User: The target is an archaeal HTH hxlR-type domain-containing protein: MVTFLEPENFFKKTSDFVAKKHNIAIIRILLKSEQGLGFNAIMKQVSPITPRMLSTRLAELEKEQLIQKNLVLGDKPKVEYRTLPKAIGLSKAISELEKWGKKEL
The starting binder is this nanobody: QVQLQESGGGLEQPGGSLRLSCATSGVTFTFDFMGWYRQAPGKQRELVATFISERRTYYADFVEGRFTISRDNAKNTVYLQMNGLRPEDTAVYYCHALRVSRDGYTSNNYWGQGTQVTVSS

Folding the sequences together gives this model.
């Protein structure tokens, strides 16, 4: 028996998240990175995107606890973004979307 | 104008304790990272302890479990509890904060004026 999460609007929340421009693209590139990525590296890989739009999306993804900023220590400290465990659960879903798109689009 | 001001330094005996605080003013945002550095006479400034994510911390090897960093994000304040003080801990201690700019292009670094910690030999 398949039960949808209609009473709590989980389908709508999931659909809105997936459809929001850049969300899935940002998470995908960060999941593929064994090390975090800096702001400019993310912007190049998700291009076209404006710096303001990327900054907004990163802040929203952080608020949802899907990614976090990390301070990378060294001669000159720098800021990178990495996925949190909550985002790892999206890896298979993203892969299945890619398979479907390759076949049907 | 953003200002960071350390307090809590002073003269202490070996094995003693001090608690450093870093007050901030002129700030309408929460810093992304905060930490502590120190500089002894004739030496380069070195990292003591810092937050490297929301909840993860880094401590330099010389700390050897004696210091604990903590922060209060609501007050934009960072603390350093220093226990088991040794003469080699004598230095000026600086508060450091970092904020990623709103457009994401740059990170802004903020430094305090420093507070002297002296541990008698």
């Amino acid at each position: 028996m398949v039960t949808f999460l209609e009473p709590e609007n989980f389908f709508k929340k999931t659909s809105d998240f997936v459809a929001k421009k850049h969300n899935i693209a940002i998470i995908r590139i960060l999941l593929k990175s064994e090390q975090g990525l800096g702001f400019n590296a993310i912007m190049k890989q998700v291009s076209p995107i404006t710096p303001r739009m990327l900054s907004t999306r990163l802040a929203e993804l952080e608020k949802e606890q899907l990614i976090q900023k990390n301070l990378v220590l060294g001669d000159k400290p720098k800021v990178e973004y990495r996925t949190l465990p909550k985002a790892i659960g999206l890896s298979k879903a993203i892969s299945e979307l890619e398979k479907w798109g390759k076949k049907e689009l | 104008q953003v200002q960071l001001q350390e307090s809590g330094g002073g003269l202490e005996q070996p094995g003693g304790s001090l608690r450093l605080s870093c007050a901030t003013s002129g700030v309408t945002f929460t810093f992304d990272f905060m930490g502590w550095y120190r500089q002894a006479p004739g030496k380069q400034r070195e990292l003591v302890a810092t937050f490297i994510s929301e909840r993860r911390t880094y401590y330099a090897d010389f700390v050897e479990g004696r210091f604990t960093i903590s922060r209060d994000n609501a007050k934009n304040t960072v603390y350093l509890q220093m226990n088991g003080l040794r003469p080699e801990d004598t230095a000026v201690y600086y508060c450091h904060a970092l904020r990623v700019s709103r457009d994401g292009y740059t990170s802004n670094n903020y430094w305090g004026q420093g507070t002297q910690v002296t541990v008698s030999s």
How does it sit?

Expert: All structures and effects here come from structure prediction, with no binding measured. Numbering runs sequentially along each chain, not by an antibody scheme.

In CDR1, Asp32 forms a salt bridge with target Lys69, and Phe33 lies across target Lys69, Asn70, Leu71 and Val79. CDR2's Ile52 pairs backbone to backbone with target Leu71 and joins binder Leu47 and Tyr58 against target Leu73. CDR3 reaches the target's Lys69 and Val79 and its helical Met43, Pro51 and Ser55. Each trial is compared with the reference, the best design so far.

User: What happens on changing the binder's Ser53 to Asp and Val100 to Glu?

Expert: The pair is predicted to diminish binding sharply. Ser53 grazed the target's Gln68 to Asn70, and Val100 rested on its Lys69 and Val79. With both acidic, no reliable pose emerges, so the cause is unclear.

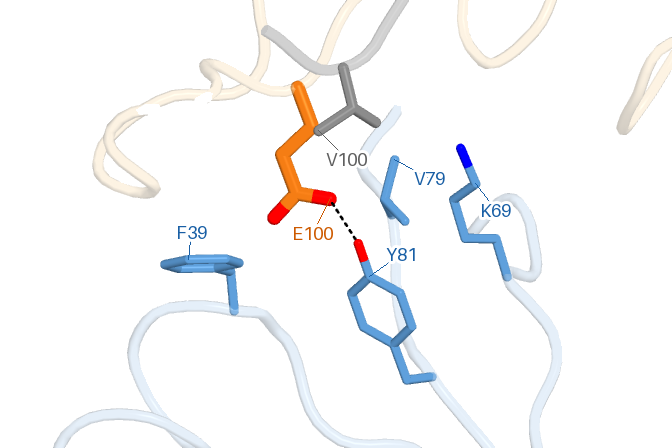
Val100 to Glu near target Lys69 and Val79, with the old side chain gray, the new orange and target residues blue. Only one of the repeated predictions is pictured each time, with dashes for its possible hydrogen bonds; the text follows the consensus of the predictions, so the two can differ.

User: Asp103 to Glu with Asn109 to Gln?

Expert: These are predicted to boost binding, and become part of the reference. Both CDR3 side chains lengthen by one carbon. Glu103 still only brushes the target, but Gln109 now reaches target Pro77. Binder Leu98 also meets Pro77, and Tyr105 meets target Phe39, suggesting a snugger loop.

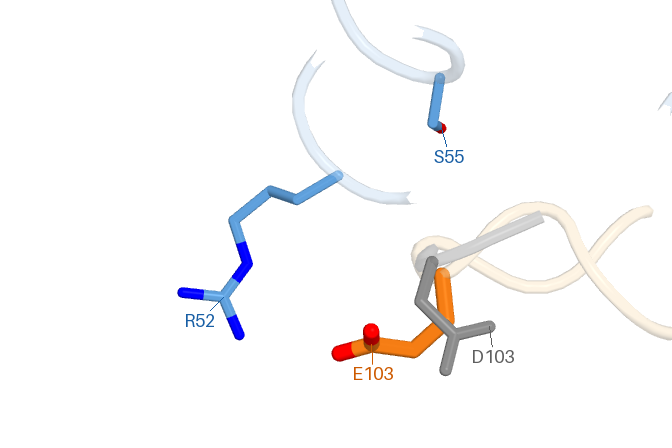
Asp103 to Glu beside target Arg52 and Ser55.

User: Leu98 to Trp and Arg102 to Leu?

Expert: They are predicted to diminish binding, so the reference stands. Trp98 adds target Leu71 to its Pro77 contact, and Leu102 keeps the backbone hydrogen bond to target Ser55. The contacts don't explain the loss.

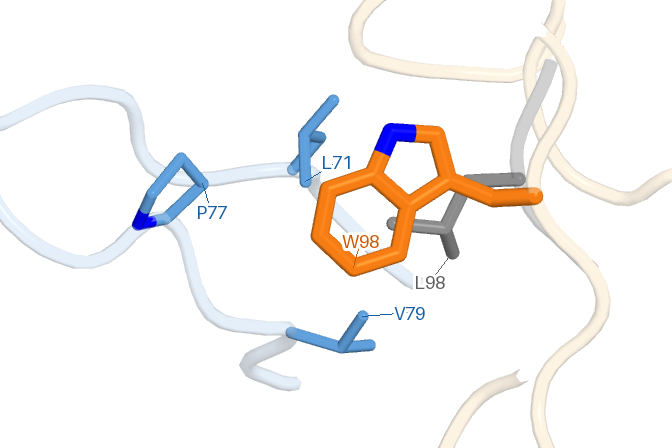
Leu98 to Trp among target Leu71, Pro77 and Val79.

User: In CDR2, Thr50 to Ser and Glu54 to Met?

Expert: Predicted binding is greatly diminished. Thr50 only skimmed target Leu71 and Leu73, and Glu54 had no lasting contact, yet the variant cannot be placed reliably. Perhaps these residues support the loop's shape.

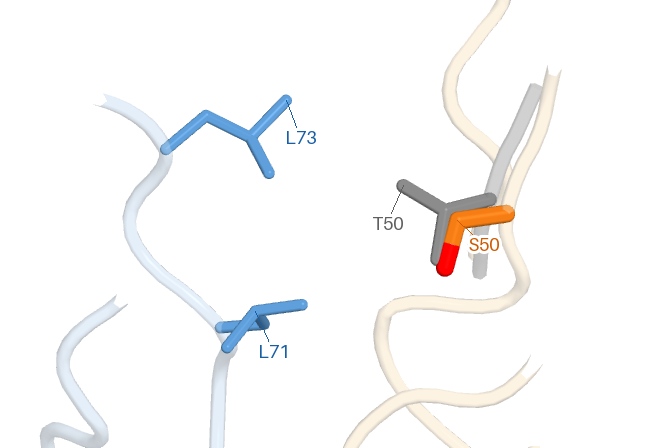
Thr50 to Ser, overlaid on the reference pose, by target Leu71 and Leu73.

User: Phe33 to Gly, Ile52 to Arg and Arg102 to Val?

Expert: The trio is predicted to diminish binding severely, leaving no dependable pose. Phe33 and Ile52 both covered target Leu71. Removing the ring and putting a charge beside it plausibly dismantles that nonpolar patch, though Val102 may contribute.

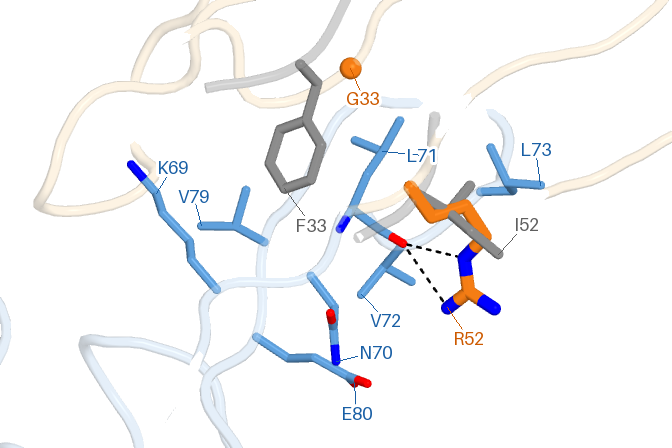
Ile52 to Arg and Phe33 to Gly near target Lys69, Leu71, Leu73 and Val79.

User: Ser101 to Pro, Tyr105 to Asp and Ser107 to Ile?

Expert: This set is predicted to boost binding and is carried forward. Tyr105 leaned on target Phe39 and Pro51. Asp105 instead hydrogen-bonds to the backbone of Phe39 and Asn40 and to Asn40's side chain, much as carboxylates often cap the start of a helix. Ile107 covers the target's Pro77 to Val79, where serine just grazed Val79. Pro101 makes no stable contact but may stiffen CDR3. The credit can't be divided.

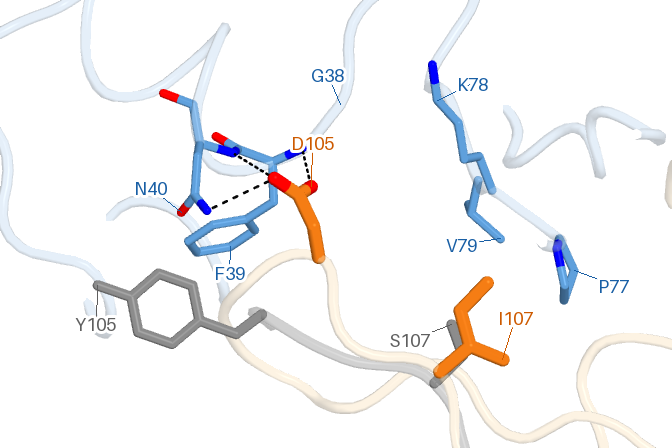
Tyr105 to Asp and Ser107 to Ile by target Phe39, Asn40, Pro77 and Val79, with the old binder overlaid on the new pose.

User: Arg102 to Glu and Glu103 to Gln?

Expert: Again the changes are predicted to boost binding, giving a new reference. Position 102 keeps its backbone bond to target Ser55, and 103 stays on target Phe39 and Pro51. Shedding a positive charge near target Arg52 might help, but the contacts show no clear reason. Binder Arg56 even approaches the like-charged target Arg82.

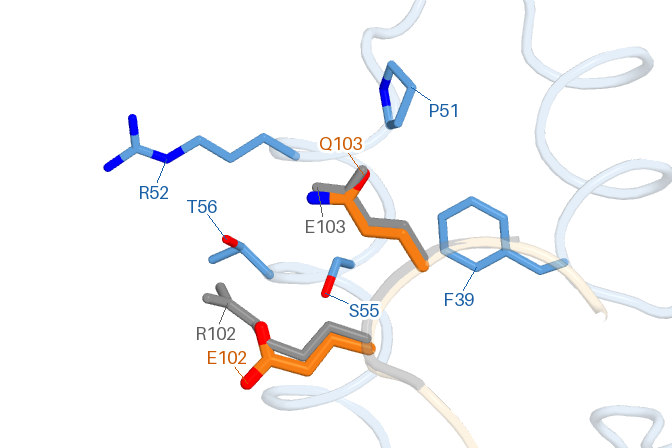
Glu103 to Gln and Arg102 to Glu near target Phe39, Pro51, Arg52 and Ser55.

User: Gln103 to Gly, Asp105 to Tyr and Gln109 to Asn?

Expert: Together they are predicted to diminish binding steeply. Tyr105 returns to target Phe39 and Pro51, giving up aspartate's hydrogen bonds, a likely cost. Gly103 trades side-chain packing for a backbone bond to target Ser55, and Asn109 falls short of target Pro77.

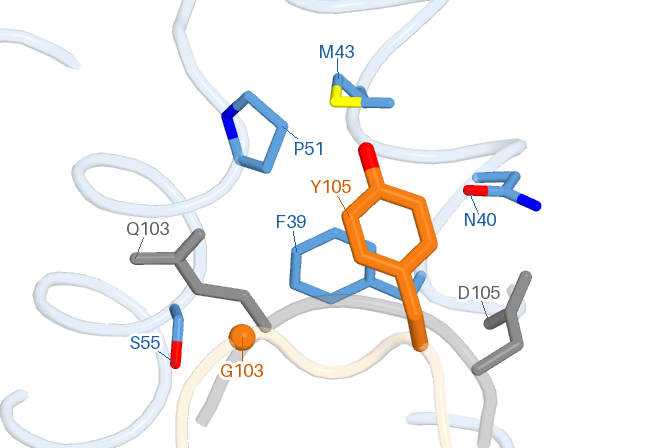
Asp105 to Tyr and Gln103 to Gly near target Phe39, Asn40, Pro51 and Ser55, with the old binder overlaid on the new pose.

User: Phe51 to Leu and Glu102 to Asp?

Expert: Expect strongly diminished binding. Asp102 retains the bond to target Ser55. Phe51 hardly touched target Leu71, but in the variant its neighbor Ile52 loses both backbone pairing and packing there. Phe51 may hold CDR2 in position.

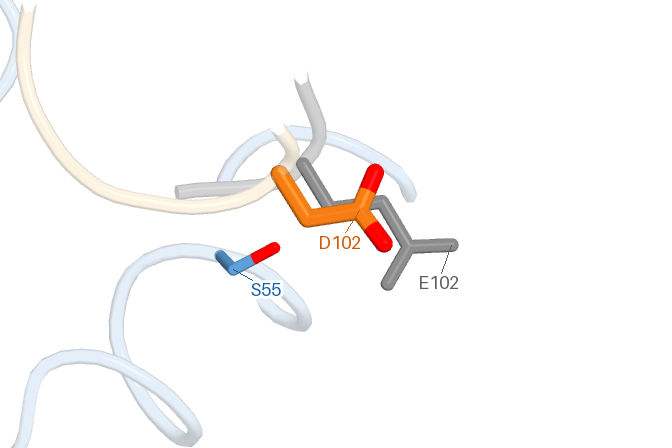
Glu102 to Asp beside target Ser55.

User: Leu98 to Ile and Val100 to Gly?

Expert: They are predicted to boost binding, and the reference takes both. Ile98 stays on target Leu71. Gly100 largely gives up valine's contact with target Lys69 and Val79, while binder Pro101 settles onto target Val79 and Tyr81. Removing a side chain seems to let its neighbor move in.

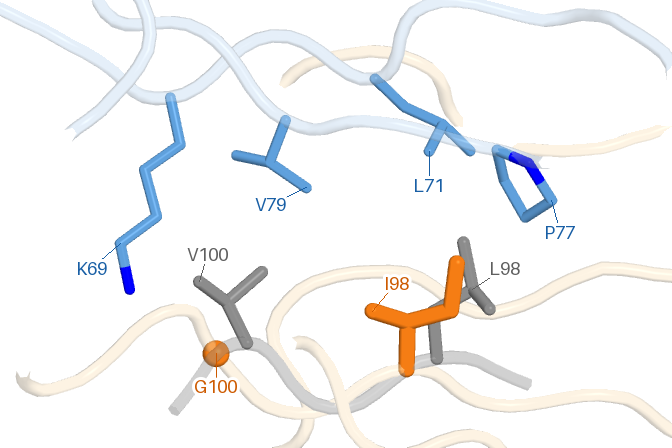
Leu98 to Ile and Val100 to Gly among target Lys69, Leu71, Pro77 and Val79.

User: Ile52 to Phe and Ser53 to Arg?

Expert: These are predicted to diminish binding drastically, with no trustworthy pose. Ile52 fitted against target Leu71 and Leu73, and Ser53 lay close to target Lys69. Larger side chains may crowd the backbone pairing.

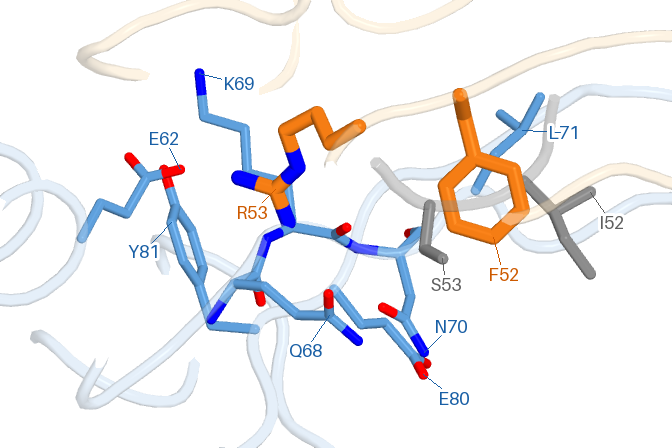
Ile52 to Phe and Ser53 to Arg, overlaid on the reference pose, near target Gln68, Lys69, Asn70 and Leu71.

User: Phe33 to His and Gly104 to Asp?

Expert: Binding is predicted to diminish greatly. His33 gains hydrogen bonds to the backbone of target Lys69 and Leu71 but loses Val79. Asp104, like glycine, merely skims target Phe39 and Asn40, while binder Gln103 leaves target Pro51 and Arg52. The new bonds apparently don't repay the lost packing.

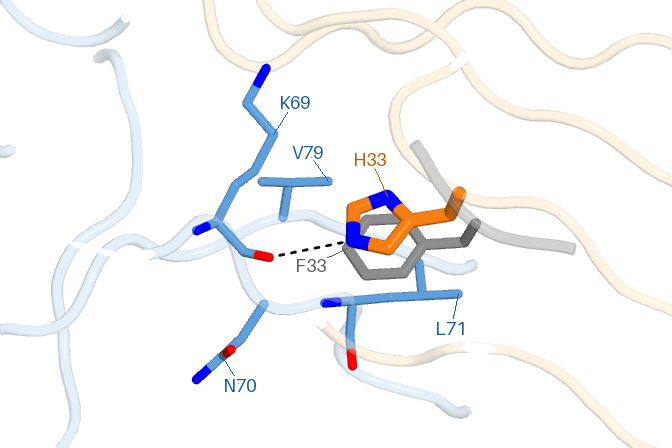
Phe33 to His against target Lys69, Asn70, Leu71 and Val79.

User: Gly100 to Ser and Gly104 to Ala?

Expert: The pair is predicted to diminish binding heavily. Ser100 gains a backbone bond to target Lys69 and touches Val79, while Ala104 adds nothing. Binder Pro101 comes off target Val79 and Tyr81, and Glu102 loses its bond to target Ser55. The loop may need glycine's smallness or flexibility.

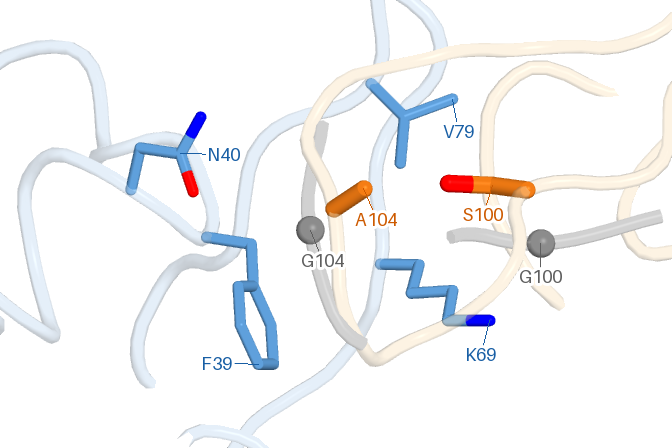
Gly100 to Ser and Gly104 to Ala near target Phe39, Asn40, Lys69 and Val79.

User: Thr50 to Ser with Ile107 to Phe?

Expert: Here the prediction is much diminished binding. Thr50 sits against target Leu73 in this reference, and serine, a methyl group smaller, loses that contact. Phe107 covers target Pro77 and Val79 as isoleucine did, but binder Pro101 leaves target Tyr81. Either change could be responsible.

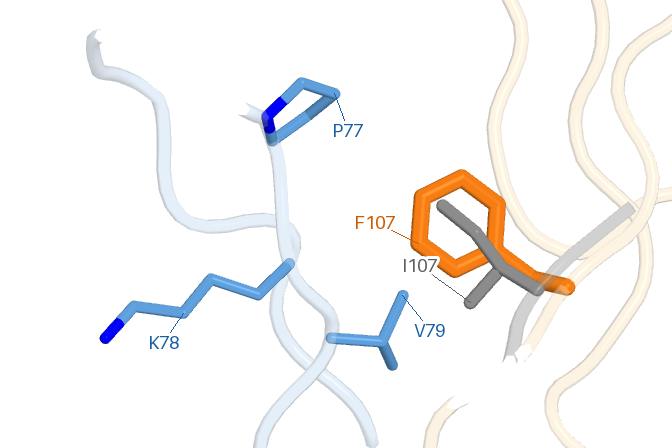
Ile107 to Phe over target Pro77, Lys78 and Val79.

User: Phe33 to Ile, Phe51 to Arg and Gly104 to Asp?

Expert: All three together are predicted to diminish binding markedly. The pose shifts: Ile33 retains only target Lys69, positions 51 and 104 lose their faint contacts, and binder Ile52 unpairs from target Leu71. Nonpolar character alone may not suffice at 33.

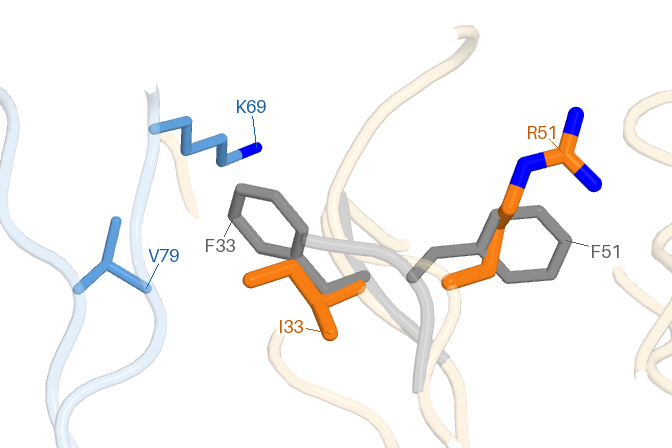
Phe33 to Ile and Phe51 to Arg near target Lys69 and Val79, with the old binder overlaid on the new pose.

User: Phe33 to Gln, Pro101 to Phe and Glu102 to His?

Expert: They are predicted to diminish binding sharply, and no credible pose remains. Phe33 and Pro101 both rested on target Lys69 and Val79, so replacing them together probably disrupts that shared surface.

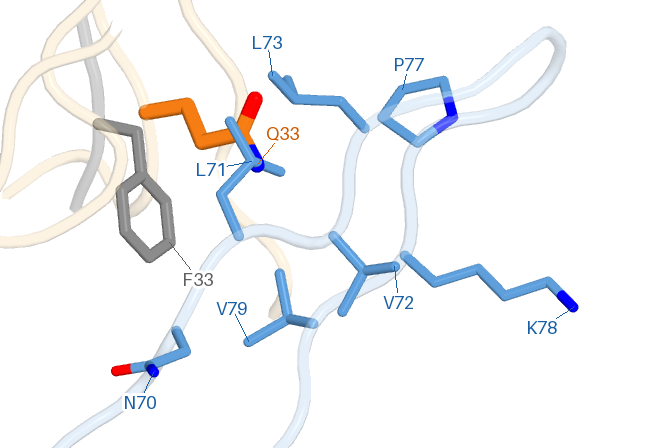
Phe33 to Gln, overlaid on the reference pose, near target Asn70, Leu71 and Val79.

User: Thr50 to Met and Asp105 to His?

Expert: Predicted binding diminishes by a wide margin. Met50 touches target Leu71 instead of Leu73. His105 lies against target Phe39 and Asn40 without aspartate's hydrogen bonds, and binder Glu102 and Gln103 lose their helix contacts, suggesting Asp105 anchors that stretch.

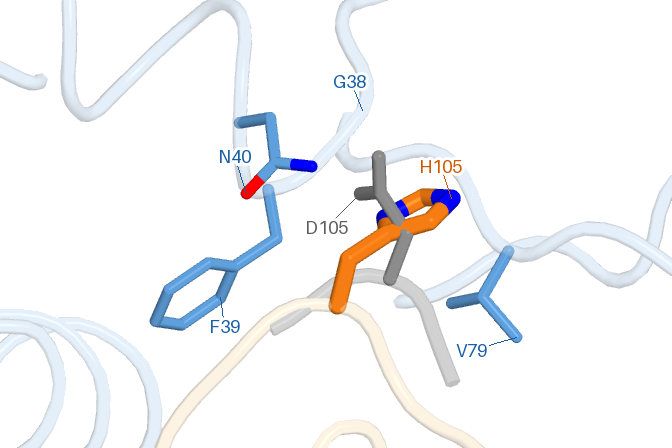
Asp105 to His beside target Gly38, Phe39 and Asn40.

User: Gly100 to Glu and Asp105 to Tyr?

Expert: This combination is predicted to diminish binding substantially. Glu100 gains a salt bridge with target Lys69 and a hydrogen bond to Tyr81, but binder Pro101 loses target Val79 and Tyr81. Tyr105 swaps the bonds at target Phe39 and Asn40 for contact with Pro51. The salt bridge apparently cannot compensate.

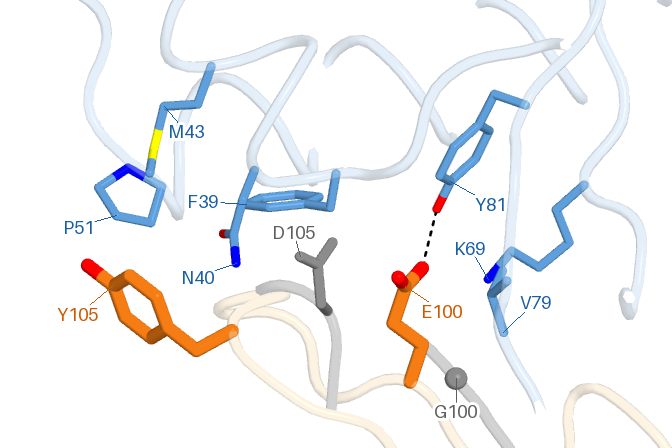
Asp105 to Tyr and Gly100 to Glu near target Phe39, Asn40, Pro51, Lys69 and Tyr81.

User: Which design comes out best?

Expert: The reference that gained Ile98 and Gly100: QVQLQESGGGLEQPGGSLRLSCATSGVTFTFDFMGWYRQAPGKQRELVATFISERRTYYADFVEGRFTISRDNAKNTVYLQMNGLRPEDTAVYYCHAIRGPEQGDTINQYWGQGTQVTVSS

It is predicted to bind far better than the start, with a confidently modelled interface. All its changes lie in CDR3: Ile98, Gly100, Pro101, Glu102, Gln103, Asp105, Ile107 and Gln109.

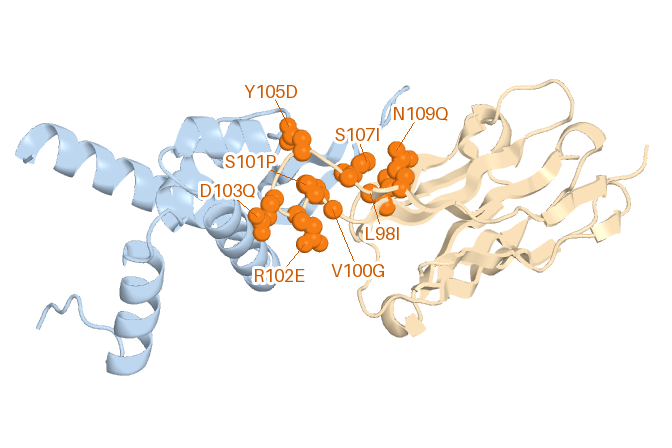
The final complex, with the target pale blue, the binder pale orange and changed side chains as orange spheres.

User: So what does this target want?

Expert: The predictions favor close, mostly nonpolar packing on the target's Lys69, Leu71, Leu73, Pro77, Val79 and Tyr81. The binder supplies it through aromatic Phe33, branched Thr50, Ile52, Ile98 and Ile107, and compact Pro101. They also favor specific polar anchors: Asp32 at target Lys69, Ile52's backbone at Leu71, Glu102's backbone at Ser55, and especially Asp105's carboxylate at Phe39 and Asn40.

Glycine is preferred at binder 100 and 104, and phenylalanine at 51. The predictions discourage replacing Phe33, adding bulk or charge at 52 and 53, putting rings at 98, 105 or 107, and gaining a polar bond at the expense of neighboring packing. Since changes always came in groups, each single-position preference remains an inference.